The target was PTS sugar transporter subunit IIA from Mycoplasmopsis pullorum.

Target sequence: MVNLRKLVHADSIFLNVDVSDYQDALSFIAQKFYEKGYVEDSERFFKALMYREDVMSTALSGGIALPHGISSTVLKPTLGIFILNTGVDWNALDDQPVNVIFALALNKEDRDLQIDALQELALCSLDNNFLNDLLAAKSADDVLNIFDEIDEKVIF

Starting minibinder sequence: NKNKKIAKKLLKIIDKKEPAYKDDPEAQEFFKEARKFLNDVLDSDSDDDFEDLILLFIKLLIILN

In silico complex, binder last:
């Protein structure tokens, strides 16, 4: 069981993001995590993200993607929230563009956290109110408040 | 329909990736059960499989490393 709110920080939230394609998005994510001190090497983390994407696209449906990387360059477990101005093609299950990115950075020591975090994010994303509130957010505090109110629930 | 389109896409992913796991009995059992579920989705007119399809997608993300 994981509390997603503990992985999200005010400086891991990025609104009004402009990227040209999914590879540009992954590069942007790695650079921002480096700038904020979550990873110590942006290129190594970018390669970890790309490696995972090359195995299988992390874009599910409803306009979201779950890029994730396990790397020794990750300094603390972090969930980044990136809200895009313009959706990007990411070979999603429903073939729709991605507008919201949930980027997960973990060290090898935290590998077991990955499973719980990805499952919880997928279940939250089945709730249209959750995604609509994220898209309407005007500040990092708005996003933090959305995560503060998340309960573990089975979605039917 | 949307569920059948997703199911076909997940089957293609499994077909492509499964040979790399031929010596992993746990992965092989997972692929067998995933294929059974996905084929049932293809034979069904029900719309209530969507959540299970998304959860299978997550399980695939976890297993395919």
């Amino acid at each position: 069981m994981v509390n997603l709110r503990k992985l999200v920080h005010a400086d891991s939230i990025f609104l009004n993001v402009d990227v040209s394609d999914y590879q540009d998005a992954l590069s942007f994510i790695a650079q921002k995590f480096y700038e904020k001190g979550y990873v110590e090497d942006s290129e190594r983390f970018f390669k970890a993200l790309m490696y995972r994407e090359d195995v299988m696209s992390t874009a599910l449906s409803g306009g979201i993607a779950l890029p994730h990387g396990i790397s020794s360059t990750v300094l603390k477990p972090t969930l980044g929230i990136f809200i895009l101005n313009t959706g990007v093609d990411w070979n999603a299950l429903d073939d729709q563009p991605v507008n919201v990115i949930f980027a997960l950075a973990l060290n090898k020591e935290d590998r077991d956290l990955q499973i719980d975090a990805l499952q919880e994010l997928a279940l939250c994303s089945l709730d249209n109110n959750f995604l609509n509130d994220l898209l309407a957010a005007k500040s990092a505090d708005d996003v933090l408040n959305i995560f503060d109110e998340i309960d573990e629930k089975v979605i039917f | 329909n949307k569920n059948k389109k997703i199911a076909k896409k997940l089957l293609k992913i499994i077909d492509k990736k499964e040979p790399a796991y031929k010596d992993d009995p746990e992965a092989q059992e997972f692929f067998k059960e995933a294929r059974k579920f996905l084929n049932d989705v293809l034979d069904s007119d029900s719309d209530d499989d969507f959540e299970d399809l998304i959860l299978l997608f997550i399980k695939l993300l976890i297993i395919l490393n």

All structures and binding outcomes reported here were computed, and none was measured.

For the K9R/L60E variant, predicted affinity fell far below that of the starting design, which remained the running best. Lys9, in the binder's first helix, had engaged a target loop, hydrogen bonding to Asn91 and the Ala92 backbone, lying against Leu93 and forming a salt bridge with Asp95. Binder Leu60, in the third helix, had rested on target Met56. The variant could not be placed reliably on the target. A carboxylate beside methionine may have been costly, but the two mutations could not be separated.

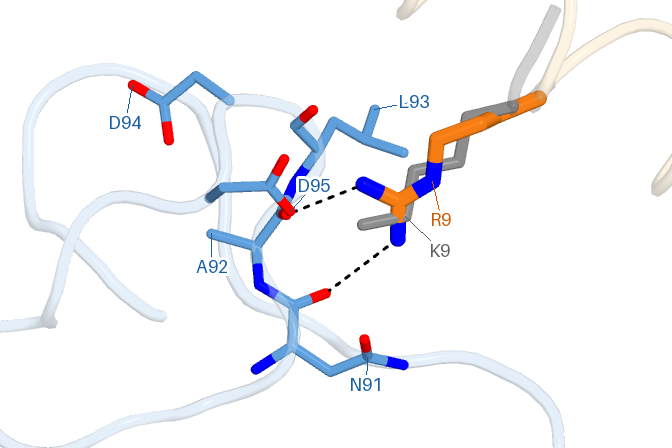
K9R beside target Asn91, Ala92, Leu93, Asp94 and Asp95, with the old side chain in gray, the new one in orange and target residues in blue. Throughout, dashed lines are the polar contacts of just the one model drawn; the text goes by what most predictions agree on, which may be fewer bonds.

Adding F50Y/F57M to the running best was predicted to weaken binding. Both positions lay in the binder's third helix, where Phe50 had touched target Leu126 and Phe57 had covered Met56, Thr58, Ala59, Leu60 and Leu93 in the target's loops. The mutations added a hydroxyl to one ring and replaced the other with a flexible thioether. No dependable binding mode emerged to show which mattered, and neither was kept.

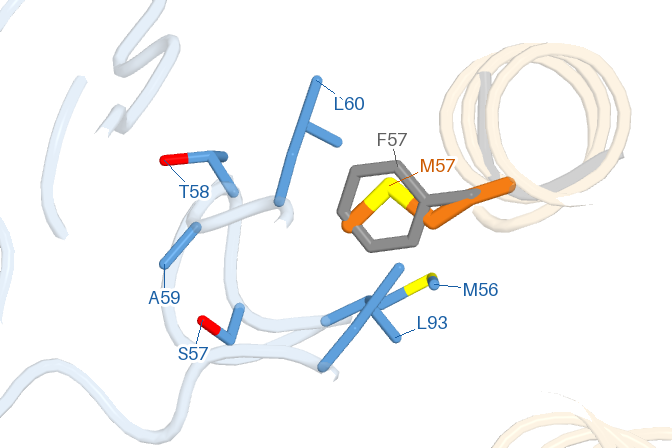
F57M with target Met56, Thr58, Ala59, Leu60 and Leu93.

After F50W/L61V, the computed affinity was much lower, and the pair was discarded. Binder Leu61 had lain against target Arg52, Met56 and Thr58, with a backbone hydrogen bond to Arg52. Valine is shorter and less favorable in a helix, while tryptophan would need more room than Phe50 near target Leu126. Either could have disturbed the fit, but the modelled complex was too uncertain to tell.

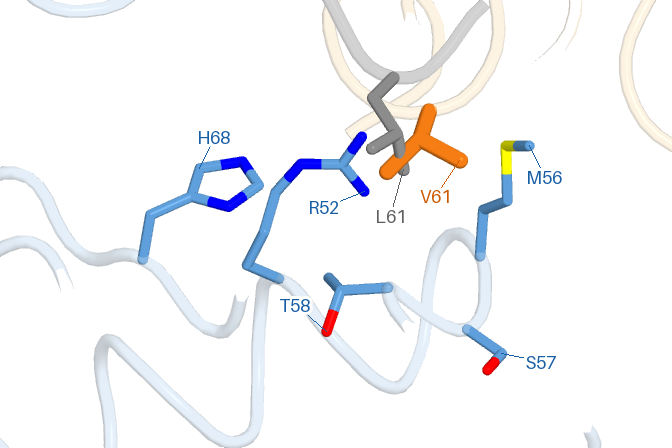
L61V near target Arg52, Met56 and Thr58, with the variant overlaid on the earlier design's pose.

F57S/L64K yielded a far looser binder in the prediction and was not retained. Serine was too small to span the target loop surface that binder Phe57 had covered. Leu64, in the binder's C-terminal tail, had only grazed target Arg52, Val55 and Met56, and lysine there may have brought a like charge close to Arg52. These remained inferences, as no well-defined complex was obtained.

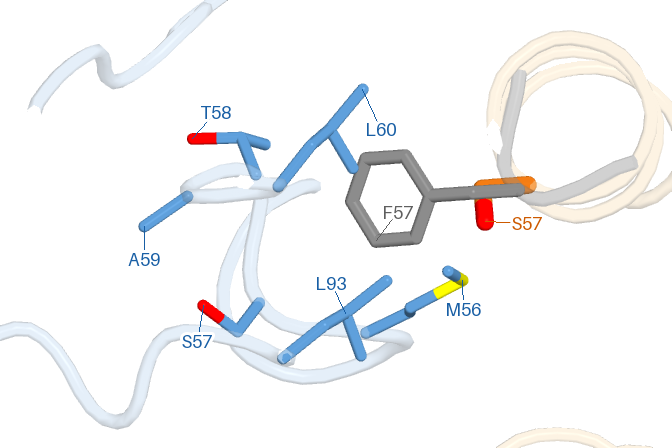
F57S with target Met56, Thr58, Ala59, Leu60 and Leu93.

The K9E/L60I/I62L variant was judged likely to bind far worse, and the starting design again stood. Glutamate at binder position 9 would face target Asp95 with a like charge in place of a salt bridge. The other mutations shifted the branch points of the side chains that had contacted target Met56 and Ile115, respectively. Repulsion was a plausible cause, although the binding mode was unresolved and no mutation was isolated.

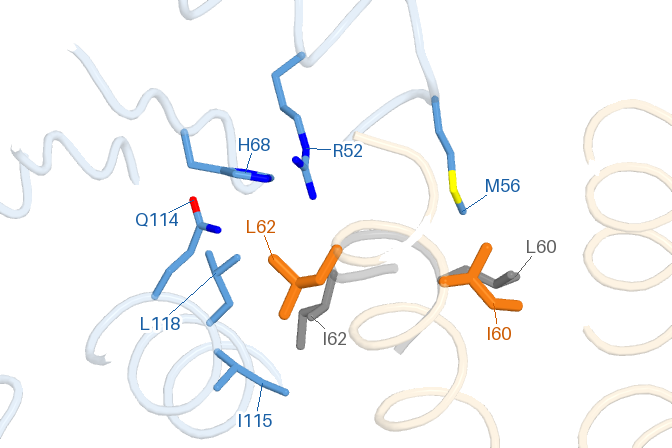
I62L and L60I near target Arg52, Met56, Ile115 and Leu118.

For the L60F variant, predicted affinity held about steady. Binder Phe60 leaned on target Met56 as the leucine had and found no further partner. The site thus appeared to accept a larger hydrophobic side chain without rewarding it, and leucine was retained.

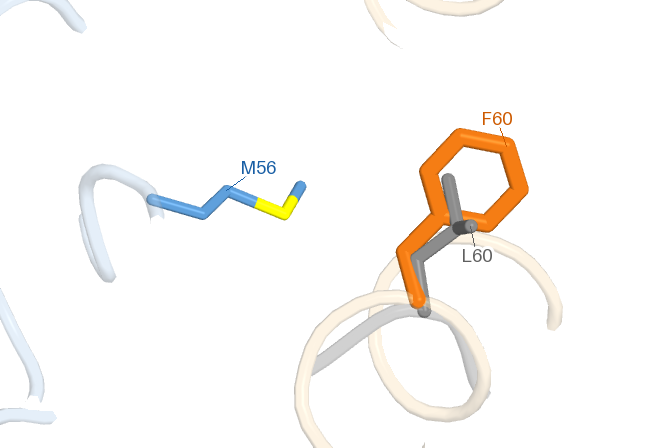
L60F beside target Met56.

Adding L55M was expected to make binding tighter. Leu55, in the binder's third helix, had contacted Leu123 in a target helix. Methionine kept that contact and also reached Gln119, one turn away, although binder Leu61 no longer packed against target Arg52. The longer, unbranched side chain probably followed the helical surface more closely. This variant became the running best.

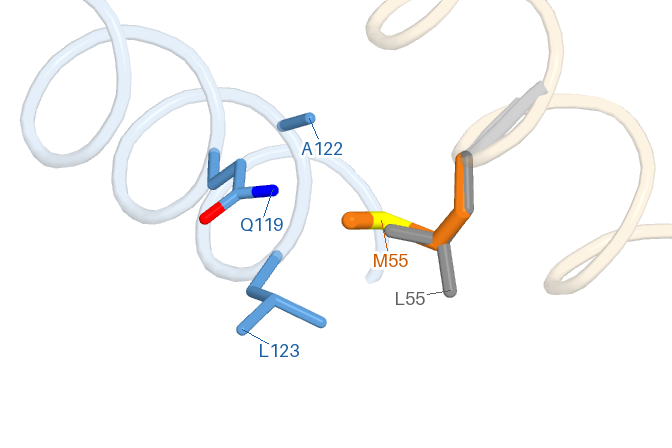
L55M against target Gln119, Ala122 and Leu123.

After L60V, modelled affinity for the target was far lower, and the mutation was dropped. Binder Val60 still touched target Met56, so the contacts alone did not explain the loss. Since leucine and phenylalanine had performed alike, valine's shorter reach or its β-branching within a helix may have been responsible. Branching would also be consistent with the earlier variant containing Ile60.

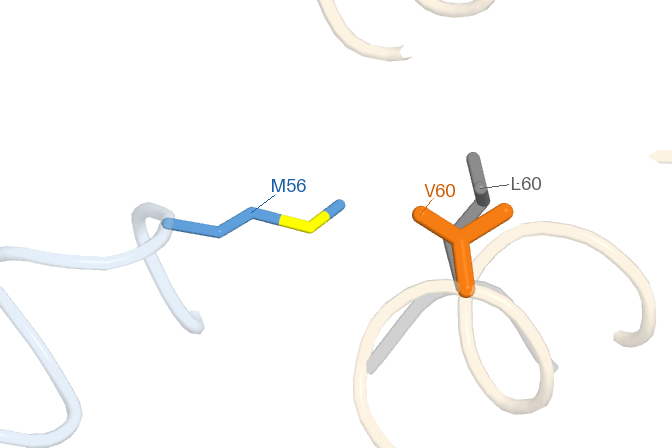
L60V beside target Met56.

K9R, applied alone to the running best, yielded a weaker predicted binder and was set aside. Binder Arg9 preserved the salt bridge to target Asp95, the hydrogen bond to the Ala92 backbone and the contact with Leu93, but lost the hydrogen bond to Asn91. Positive charge was apparently not sufficient, and the broad guanidinium group may have fitted this loop less well than lysine's compact amine.

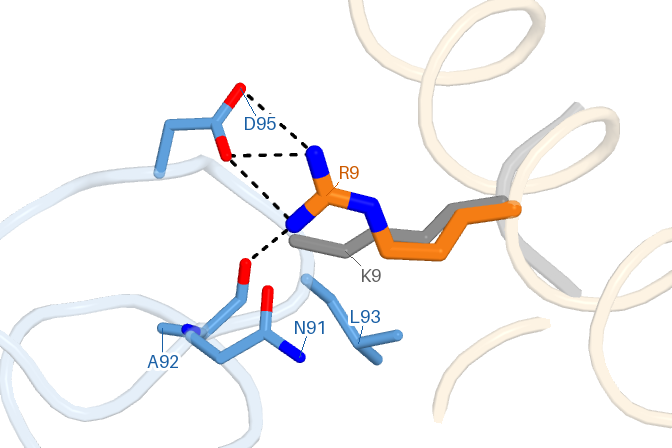
K9R with target Asn91, Ala92, Leu93 and Asp95.

I13H/K17R/F57V was assessed as a much poorer binder in the model and was not carried forward. In the binder's first helix, Ile13 had contacted target Met56 and Lys17 had hydrogen bonded to the Val55 backbone. Histidine made the former position more polar, arginine altered the donor geometry at the latter, and valine shortened the side chain at position 57. Without a trustworthy pose, the loss could not be assigned among them.

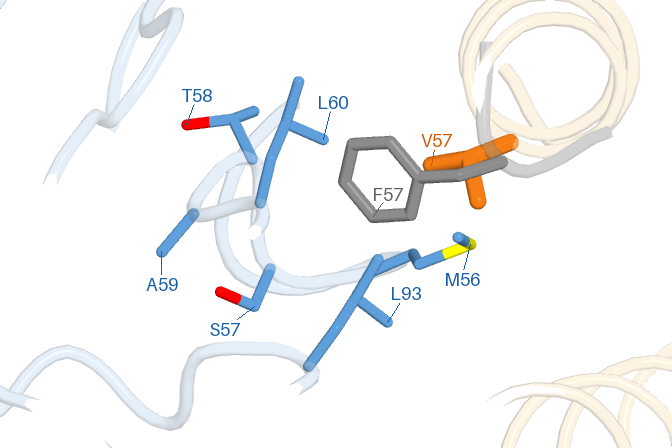
F57V with target Met56, Thr58, Ala59, Leu60 and Leu93.

For the F57K/L64I variant, predicted affinity improved greatly, making it the running best. Binder Lys57 kept the phenylalanine's contacts with target Met56, Leu60 and Leu93, and traded packing on Thr58 and Ala59 for hydrogen bonds to the backbone of Ser57 and Ala59. Lysine can lay its methylene chain across nonpolar residues while its amine reaches loop carbonyls, a combination unavailable to methionine, serine or valine.

In the same variant, binder Ile64 settled against target Met56 and formed a backbone hydrogen bond to Arg52, where leucine had made only glancing contact. Binder Ile58 also gained contact with target Leu60. Both mutated sites added interactions, so the gain could not be credited to either alone.

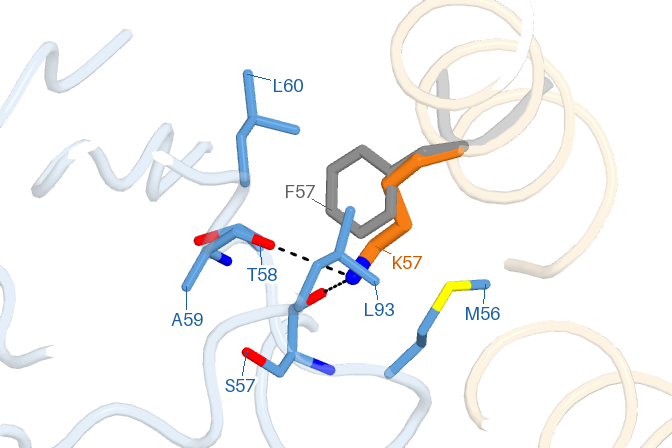
F57K with target Met56, Ser57, Ala59, Leu60 and Leu93.

Adding K17F was predicted to weaken binding, and the running best was unchanged. The ring lay against target Val55 but could not replace the hydrogen bond from binder Lys17 to that residue's backbone. Binder Lys9 also lost its hydrogen bond to target Asn91. In this background, the nonpolar contact seemingly did not make up for the polar ones.

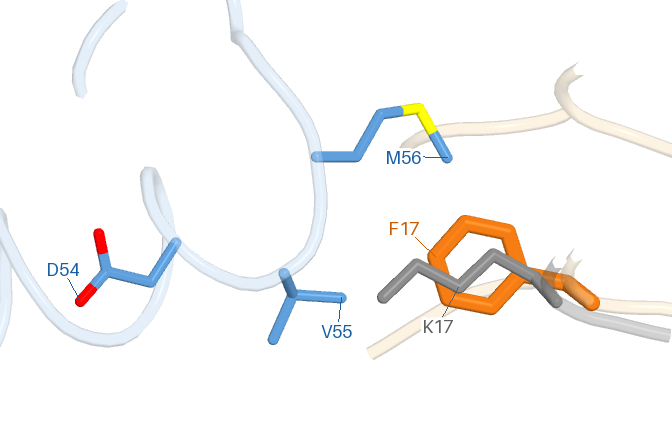
K17F near target Asp54, Val55 and Met56.

After K2L/E51R/N65Q, computed affinity was higher, and all three mutations were carried forward. Near the binder's N terminus, Leu2 rested against target Asp94, whereas Lys2 had lacked a stable partner. Binder Arg51 contacted target Leu126 as the glutamate had. The terminal Gln65 only brushed target Tyr51 and Val55, without the asparagine's faint contact with Arg52. The Leu2 contact was the clearest addition, but was not tested separately. The bond between binder Lys9 and target Asn91 was lost here too, suggesting that it was dispensable.

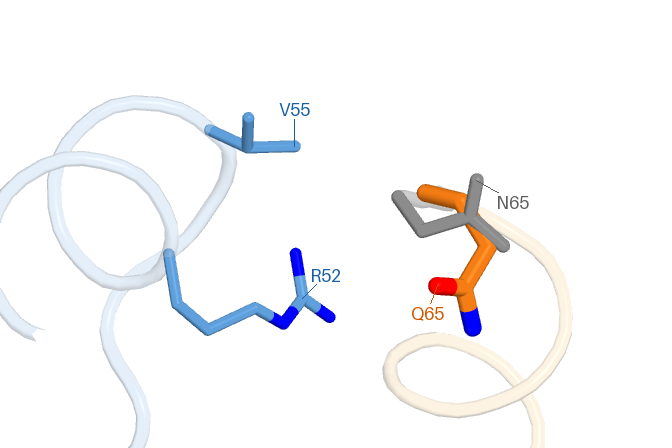
N65Q near target Arg52 and Val55.

K17F/D49P yielded a binder predicted to be roughly equivalent to the running best, and was not adopted. Binder Phe17 again contacted target Val55 without the backbone hydrogen bond. Position 49, in the binder's third helix, had no persistent target contact as either aspartate or proline. The contacts did not reveal whether proline or the changed background offset the earlier cost of K17F.

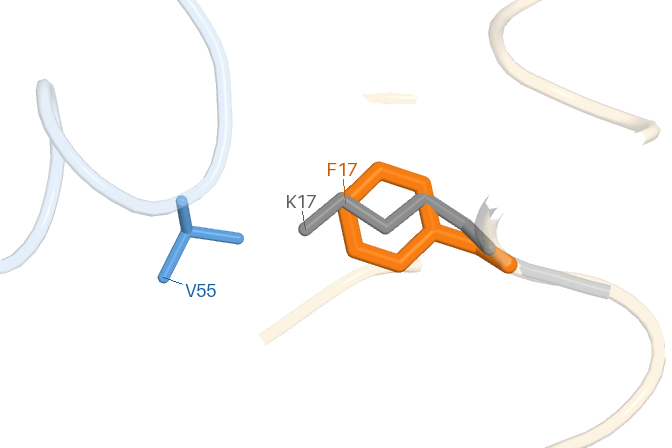
K17F beside target Val55.

N3D/K17F/L60F was likewise scored as a probably neutral change in predicted binding and was not kept. Binder position 3 made no lasting contact before or after mutation, while Phe17 lay on target Val55 and Phe60 on Met56. The result agreed with the earlier tolerance of Phe60 and suggested that the value of the Lys17 hydrogen bond depended on context.

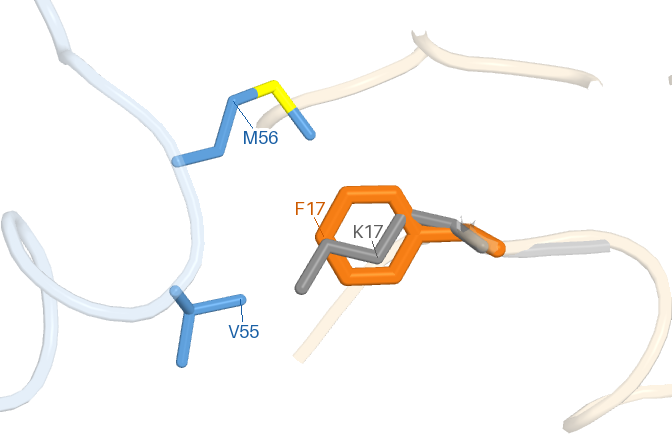
K17F with target Val55 and Met56.

For the L2F/I6Q/K17L variant, predicted affinity declined sharply, and the running best stood. Binder Phe2 spread from target Asp94 onto Leu93 and Asp95, Gln6 put a polar group against Leu93 in place of isoleucine, and Leu17 lost the hydrogen bond to Val55 and scarcely reached it. Binder Lys5 lost its salt bridge to target Asp95, and Lys9 lost both its bond to the Ala92 backbone and its contact with Leu93. Binder Phe50, Ile62 and Ile64 gained contacts with target Leu93, Leu118 and Val55, respectively, but these apparently did not compensate. The mutations may together have displaced the first helix from the target loop.

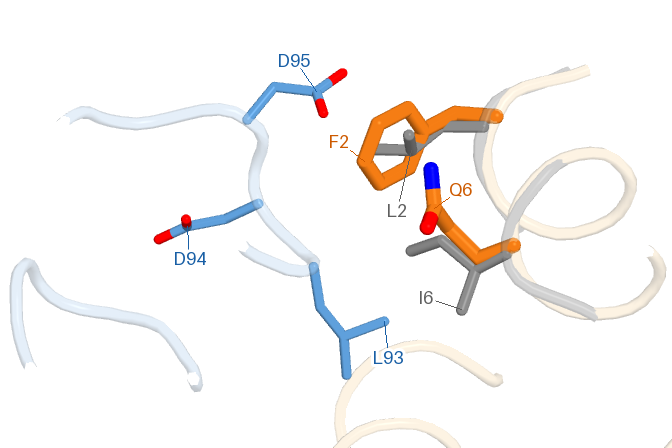
L2F and I6Q near target Leu93, Asp94 and Asp95, with the old binder overlaid on the new pose.

The best design overall carried K2L/E51R/L55M/F57K/L64I/N65Q. It had a confidently modelled interface and was predicted to bind far better than the starting design.

Final sequence: NLNKKIAKKLLKIIDKKEPAYKDDPEAQEFFKEARKFLNDVLDSDSDDDFRDLIMLKIKLLIIIQ

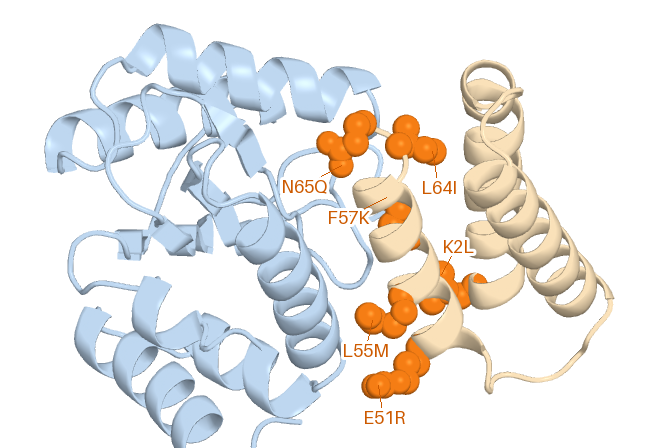
The whole final complex, with the target in pale blue, the binder in pale orange and side chains that differ from the start as orange spheres.

The predictions favored a binder that combined nonpolar packing with well-placed lysines. At the target's Asn91–Asp95 loop, this meant binder Lys5 and Lys9 paired with Asp95, aliphatic residues at positions 6 and 10 on Leu93, and Leu2 beside Asp94. Around target Met56, the favored arrangement had binder Lys57 bonding to the loop backbone, introduced together with Ile64, and hydrophobic side chains at 13, 60 and 61. Binder Lys17 supplied a hydrogen bond to target Val55, although phenylalanine was sometimes tolerated. Along the target's Ile115–Leu126 helix, binder Phe50, Ile54, Ile58 and Ile62 provided nonpolar cover, and methionine was preferred to leucine at 55.

The clearest substitutions to avoid were valine at binder position 60 and arginine at 9, each unfavorable alone. Acidic residues at 9 or 60, small residues at 57 or 61, polar residues at 6 or 13 and larger rings at 50 were also disfavored, but only in combination with other mutations.